# A helical minibinder against a transglycosylase SLT domain protein

The starting design is a 68-residue minibinder with three helices, modelled against a transglycosylase SLT domain-containing protein from a Verrucomicrobiota bacterium.

Starting binder: KRRRVLFFSDDEMDRLLREYREALRKLFSRGAGSGDPSSAAAIRREFDEVLRKLSDYVRNELDEEDAA

Target: MLALAAGFAYLAARSGDPIYTFYEWMSPARFHQYDRVILSVATEHHLDPMLVKAVVWRESRFDPRKHGSHGERGLMQVSEKAASEWARENKIASFQVDQLFDPKTNLEAGTWYLHRAFERWAAQSDPTPFALAEYNAGASRVERWSGGNGVSDIPVKQFMQKIDFPATRKYVDSIIERYQFYQRRGRM

Folding the sequences together gives this model.
């Protein structure tokens, strides 16, 4: 009993969010039930599944029915605009926006959009902060924050300082921190 | 039939995930500054093989969940 409690306290302290780590430990179905679907959609797009899971954590806390205040829906809080682009580009017939409450559909659309952001920023030495900022704030804002042309490799610290929307900066930071937590524990 | 522990990774998933993430890291590192085409091709082949193994594993796991 004491050894298990000490082990948990150690891991929770290293998580960066010990309250949420405890909650995750107590509710494994909620926080792990989509792991295999996340693996499937992430590998389809050559993304790190732990990064995709960190985005799901930040966007919905794994609630497939979450409504965002600007019409975002589901696990990855996919906007209607992003879903329409996804449906058009992937020739998905008869797409209805409320299908974004289906976990597999949501993860497919959201991960597709995240992959597009990674492709846009592939020339950066570390595209992750740029792609996450684009997922949250849109490509036009990230182009402005990155120097307006996206031609040169820009230090991440400089890019982060140029984000003039504090919510987007917090969004990027929190996801990277959660992603690093998954990496440290060695599993999803 | 009661589903297996769907909410925790198993040893095979953890191993395949670790291999995939390592191969992915090599691929993007080489993409950023590789000047050697034969080394890049080897890295791509390794990535494709690991990706195939992980994709097959996940497909089988999802099919078993649907059958249960």
């Amino acid at each position: 009993m004491l050894a298990l409690a000490a082990g948990f306290a150690y891991l929770a302290a290293r998580s960066g969010d010990p309250i949420y780590t405890f909650y995750e430990w107590m509710s494994p179905a909620r926080f792990h039930q989509y792991d295999r679907v996340i693996l499937s959609v992430a590998t389809e797009h050559h993304l790190d599944p732990m990064l995709v899971k960190a985005v799901v954590w930040r966007e919905s806390r794994f609630d497939p029915r979450k409504h965002g205040s600007h019409g975002e829906r589901g696990l990855m809080q996919v906007s209607e605009k992003a879903a329409s682009e996804w449906a058009r580009e992937n020739k998905i017939a008869s797409f209805q926006v409320d299908q974004l409450f289906d976990p597999k559909t949501n993860l497919e659309a959201g991960t597709w959009y995240l992959h597009r952001a990674f492709e846009r920023w592939a020339a950066q030495s570390d595209p992750t902060p740029f792609a996450l900022a684009e997922y949250n704030a849109g490509a036009s804002r990230v182009e402005r924050w990155s120097g307006g042309n996206g031609v040169s490799d820009i230090p991440v610290k400089q890019f982060m300082q140029k984000i003039d929307f504090p919510a987007t900066r917090k969004y990027v930071d929190s996801i990277i921190e959660r992603y690093q937590f998954y990496q440290r524990r060695g599993r999803m | 039939k009661r589903r297996r522990v769907l909410f925790f990774s198993d040893d095979e998933m953890d191993r395949l995930l670790r291999e995939y993430r390592e191969a992915l890291r090599k691929l993007f590192s080489r993409g950023a500054g590789s000047g050697d085409p034969s080394s890049a091709a080897a890295i791509r082949r390794e990535f494709d093989e690991v990706l195939r193994k992980l994709s097959d594993y996940v497909r089988n796991e999802l099919d078993e969940e649907d059958a249960a």

Every structure and binding outcome here is a computed prediction, with no measured affinity behind it.

The binder's second helix lays M13, L17, Y20 and L24 along target L39, T43, the H46–D48 loop and P49, while its D14 and R21 form salt bridges with target R187 and D48. The third helix runs over target H46, T43, S40 and R36. Nearer the N-terminus, binder F8 rests on target P28, and binder D10 pairs with target R36.

Each variant is built on, and compared with, the best design so far. All swaps are in the binder.

## The first helix and the neighboring hydrophobic face

F8L with L51F is predicted to be very harmful. Originally F8 packs on target P28 and L51 on target T43, but the variant has no reliable bound pose. Losing a ring against proline could be costly, as could adding one beside threonine.

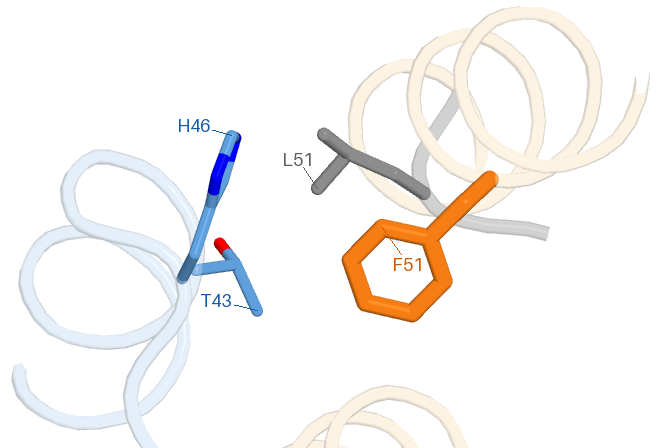
L51F near target T43 and H46, overlaid on the earlier pose, with the old side chain gray, the new one orange and target residues blue. Only one of the repeated predictions is pictured each time, with dashes for its possible hydrogen bonds; the text goes by what most predictions agree on, which may be fewer bonds.

The combination of F7M, M13L and D48L is computed to be strongly unfavorable, leaving the binder's placement uncertain. Binder F7 only grazes target H32 and binder D48 has no lasting contact, whereas M13 packs on target L39. Branched leucine may fit there less well than flexible methionine, though that swap is not isolated.

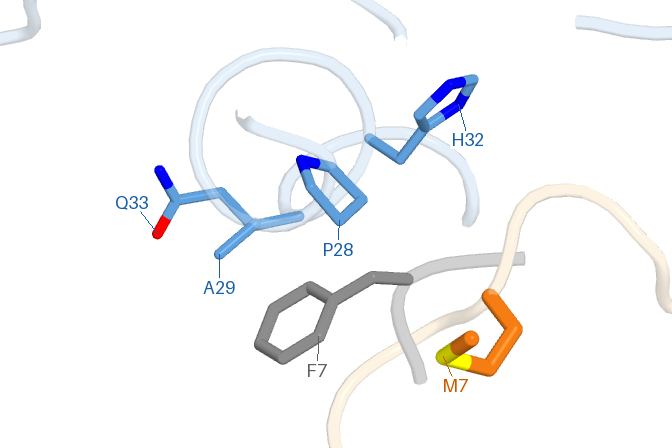
F7M overlaid on the earlier pose, near target P28, A29, H32 and Q33.

F8H, S9P and M13L together are also predicted to do great harm. The side chains covering target P28 and L39 both change, and no dependable pose emerges. Binder S9 has no stable contact to lose, but proline could distort the end of its helix.

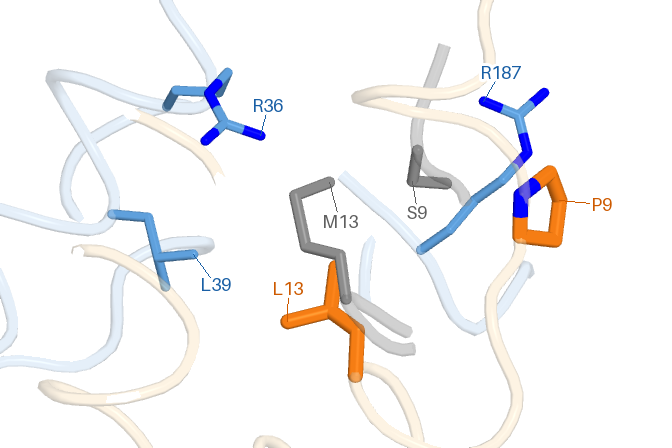
M13L and S9P with target R36, L39 and R187.

F7L with S9A is predicted to be harmless, though no real gain. Binder L7 packs on target H32 and R36, where phenylalanine only brushed H32, and A9 stays uninvolved. Binder E65 also gains a salt bridge to target R36. These added contacts bring no clear benefit, and the starting design is retained.

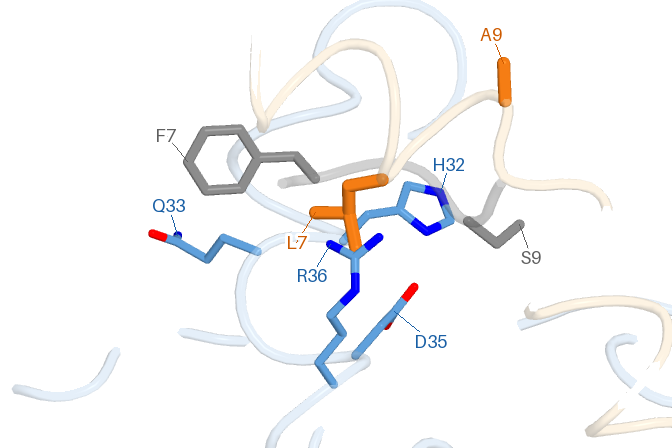
F7L and S9A near target H32, Q33, D35 and R36, with the old binder overlaid on the new pose.

Pairing F8W with L24Y is computed to be highly unfavorable. Both swaps enlarge contacting side chains, F8 on target P28 and L24 on target H46, L47 and D48. Crowding could explain why the model no longer settles on a pose.

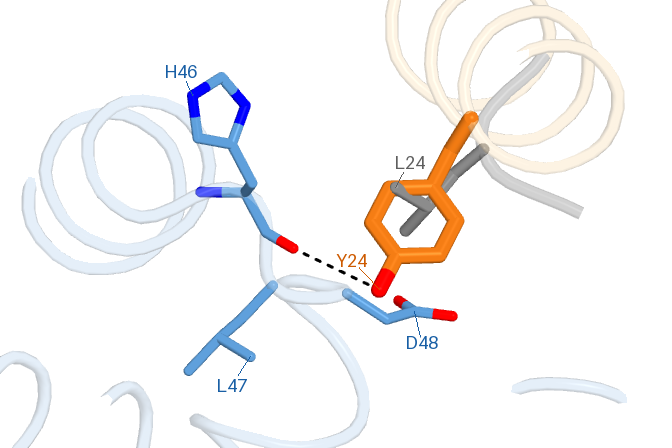
L24Y beside target H46, L47 and D48.

For F7L with D10L, the prediction is again very harmful, with no trustworthy pose. Since F7L was tolerated alongside S9A, suspicion falls on D10L, which removes the carboxylate that pairs with target R36.

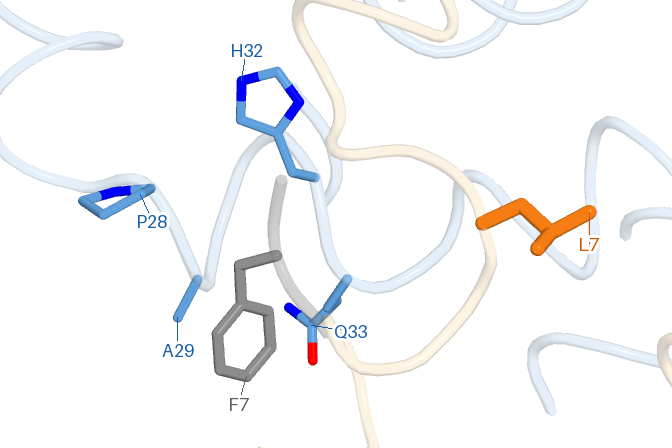
F7L overlaid on the earlier pose, beside target P28, A29, H32 and Q33.

F7L, F8D and L17Y are jointly computed to be very unfavorable. A charge replaces the ring on target P28, and a bulky phenol replaces the leucine against target P49 and M188. Either could spoil nonpolar packing, but the complex is too uncertain to show which.

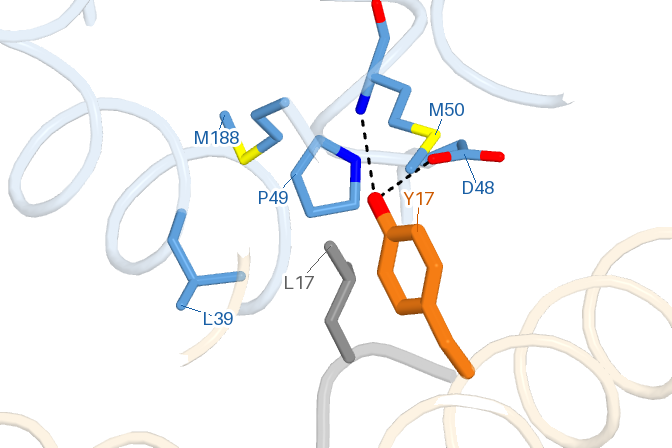
L17Y among target L39, D48, P49, M50 and M188.

M13I with L17M is predicted to be severely harmful. The original residues cover target L39, P49 and M188, and their replacements yield no convincing pose. Both remain hydrophobic, which suggests that this patch reads shape as well as polarity.

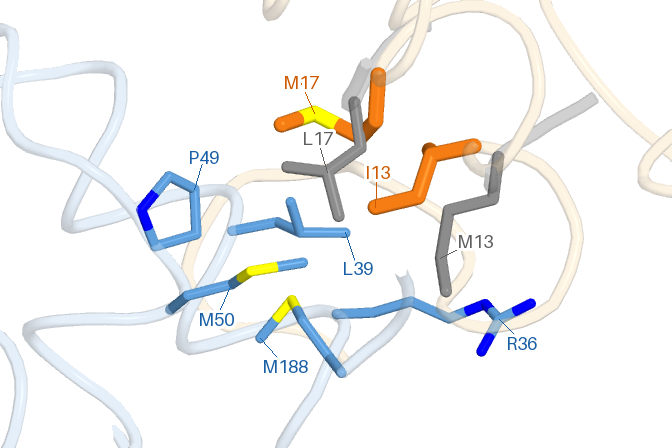
L17M and M13I overlaid on the earlier pose, with target R36, L39, P49, M50 and M188.

## The third helix and the N-terminal flank

F8K with E61V is computed to be unfavorable. Binder K8 loses the contact with target P28, while V61 still packs on target R36 but cannot form glutamate's salt bridge. Every replacement of F8 has come in a poorer variant, which suggests that its ring matters, although it is never changed alone.

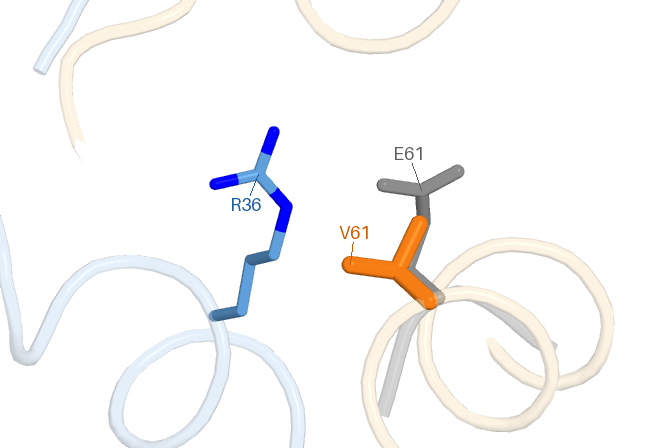
E61V beside target R36.

L6Q with E65I is predicted to be very harmful, and the pose becomes unreliable. Binder L6 has no persistent contact and E65 merely skims target R36, so the contacts do not explain the loss. The starting design remains the best so far.

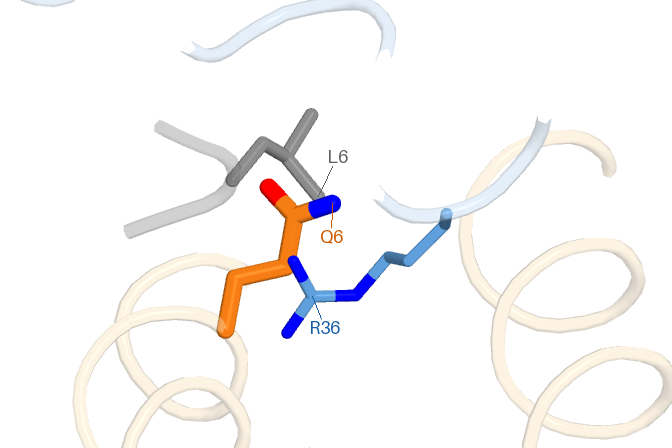
L6Q overlaid on the earlier pose, near target R36.

G31R with L51R is predicted to be very helpful. Binder R51 keeps leucine's packing on target T43 and extends it to H46, while position 31 has no steady contact before or after. Elsewhere, binder S55 gains a hydrogen bond to target T43 and E65 a salt bridge to target R36, though L24 loses its packing on target H46.

Arginine's long, flexible chain plausibly suits this partly polar edge, but replacing glycine may also steady the second helix, so the credit cannot be divided. Both swaps are carried forward.

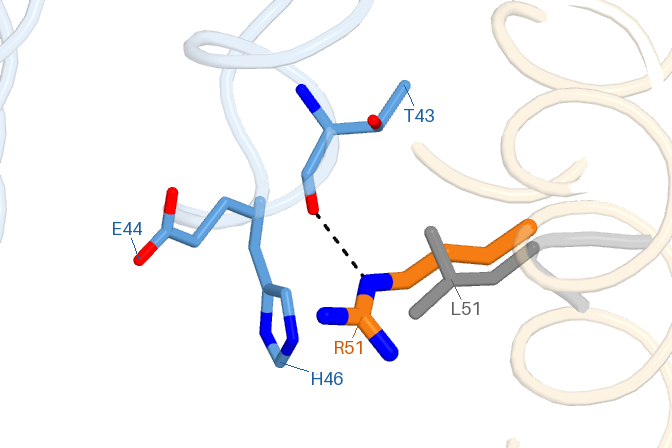
L51R with target T43, E44 and H46.

Adding R2N, S55L and E61I is computed to be favorable. Binder L55 trades serine's hydrogen bond to target T43 for packing across S40, T43 and E44. I61 gives up the salt bridge to target R36 and packs against it instead, while position 2 remains uninvolved. Binder R51 now also packs on target E44, forms a salt bridge with it and hydrogen-bonds to its backbone.

Closer cover of this target helix may outweigh the lost polar bonds. The result also suggests that position 61 need not be acidic, despite the poorer variant containing E61V. All three swaps join the best design so far.

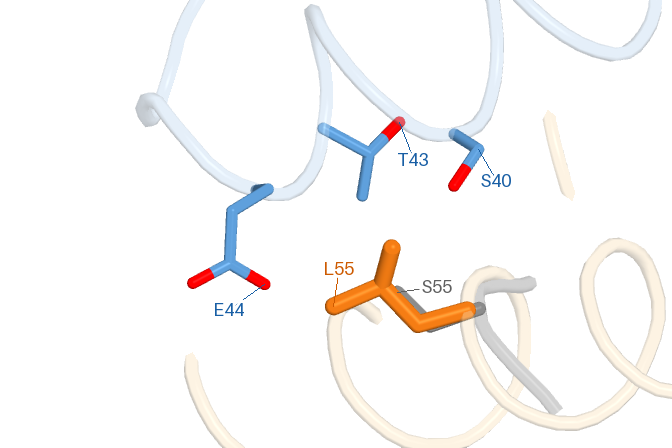
S55L against target S40, T43 and E44.

R3S with L6D is predicted to be harmless but no improvement, and is not kept. Position 3 has no stable contact in either form, and D6 loses only leucine's faint touch on target R36.

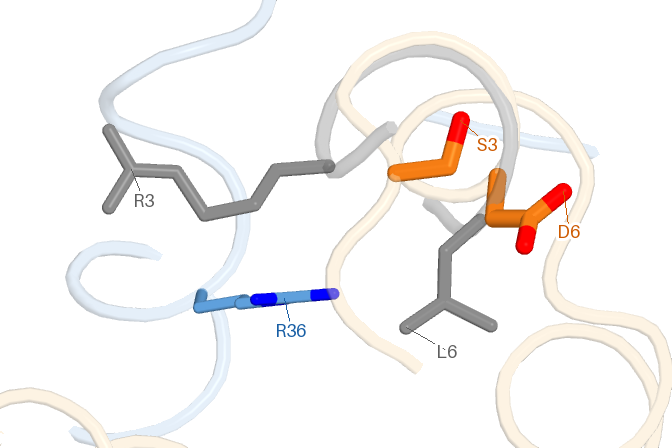
L6D and R3S, with target R36.

R51Y with R59L is computed to be strongly unfavorable, with no credible pose. In the best design so far, both arginines form salt bridges with target E44. Binder R51 also hydrogen-bonds to target H46 and the backbone of T43 and E44, and R59 to target S40. Neither replacement is charged, so dismantling this network is a likely cause.

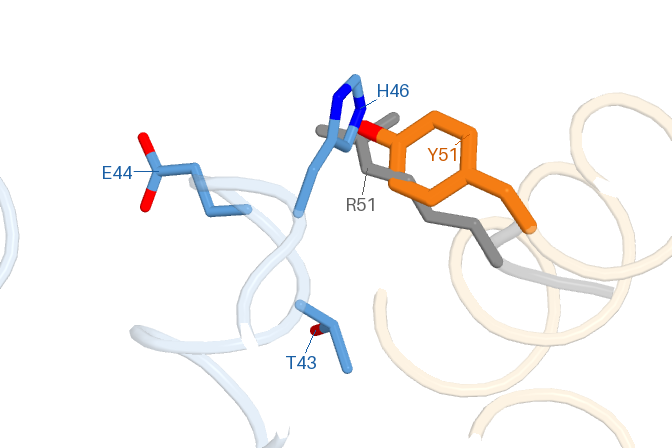
R51Y near target T43, E44 and H46.

L6D with N60Q is predicted to be neutral and is set aside. The marginal contact of binder L6 with target R36 again disappears, and neither amide at position 60 engages the target.

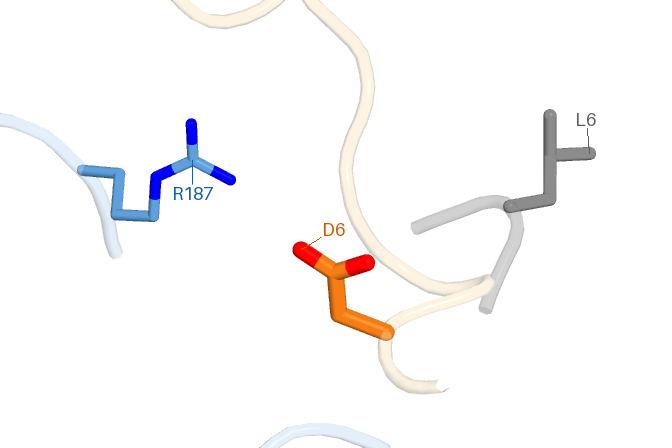
L6D and target R187, with the old binder overlaid on the new pose.

R4G with N60Q is computed to make little difference and is not adopted. Neither position holds a steady contact before or after. Binder R51 loses its salt bridge to target E44 and R59 its hydrogen bond to target S40, suggesting that the network can spare individual links.

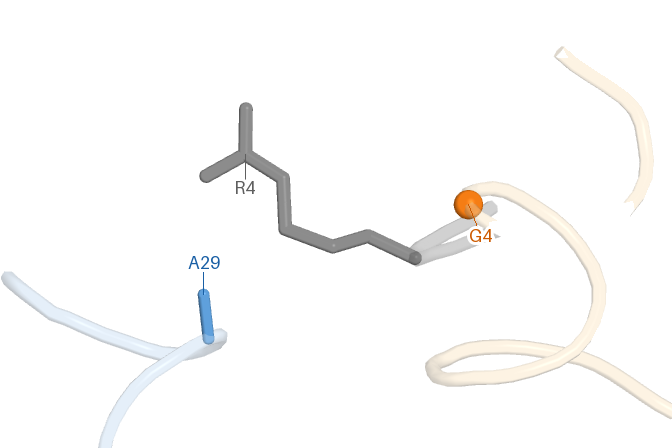
R4G near target A29.

## The interface as a whole

The best design overall carries R2N, G31R, L51R, S55L and E61I. It has a confidently modelled interface and is predicted to be a large improvement on the start.

Final binder: KNRRVLFFSDDEMDRLLREYREALRKLFSRRAGSGDPSSAAAIRREFDEVRRKLLDYVRNILDEEDAA

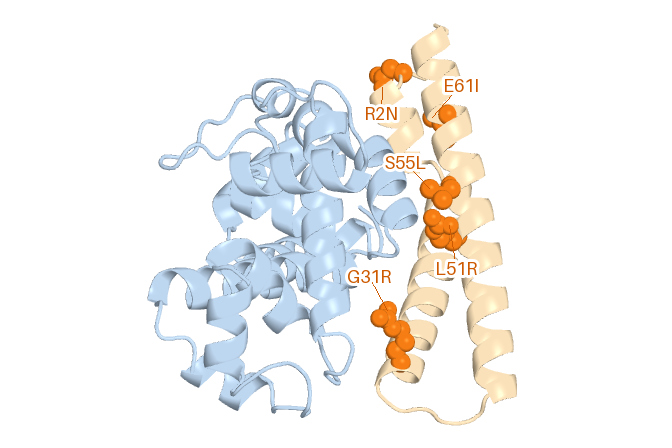
The final complex, with the target pale blue, the binder pale orange and side chains that differ from the start as orange spheres.

The predictions favor closely fitted nonpolar side chains over the target's hydrophobic surface: binder F8 on P28, M13 and L17 over L39, P49 and M188, and Y20 and L24 along the stretch from T43 to P49. Binder D14 and R21 supply complementary charges for target R187 and D48.

On the third helix, they favor L55 across target S40, T43 and E44, flanked by arginines at 51 and 59 that reach E44. Target R36 accepts nonpolar packing from binder V58, I61 and L62, with E65 as an acidic partner.

Because the swaps come in groups, the cautions are inferences. The predictions argue against replacing binder F8, reshaping M13 or L17, putting aromatic rings at 24 or 51, or removing the acids at 10 and 65. Binder positions 3, 4 and 60 appear tolerant but offer little predicted gain.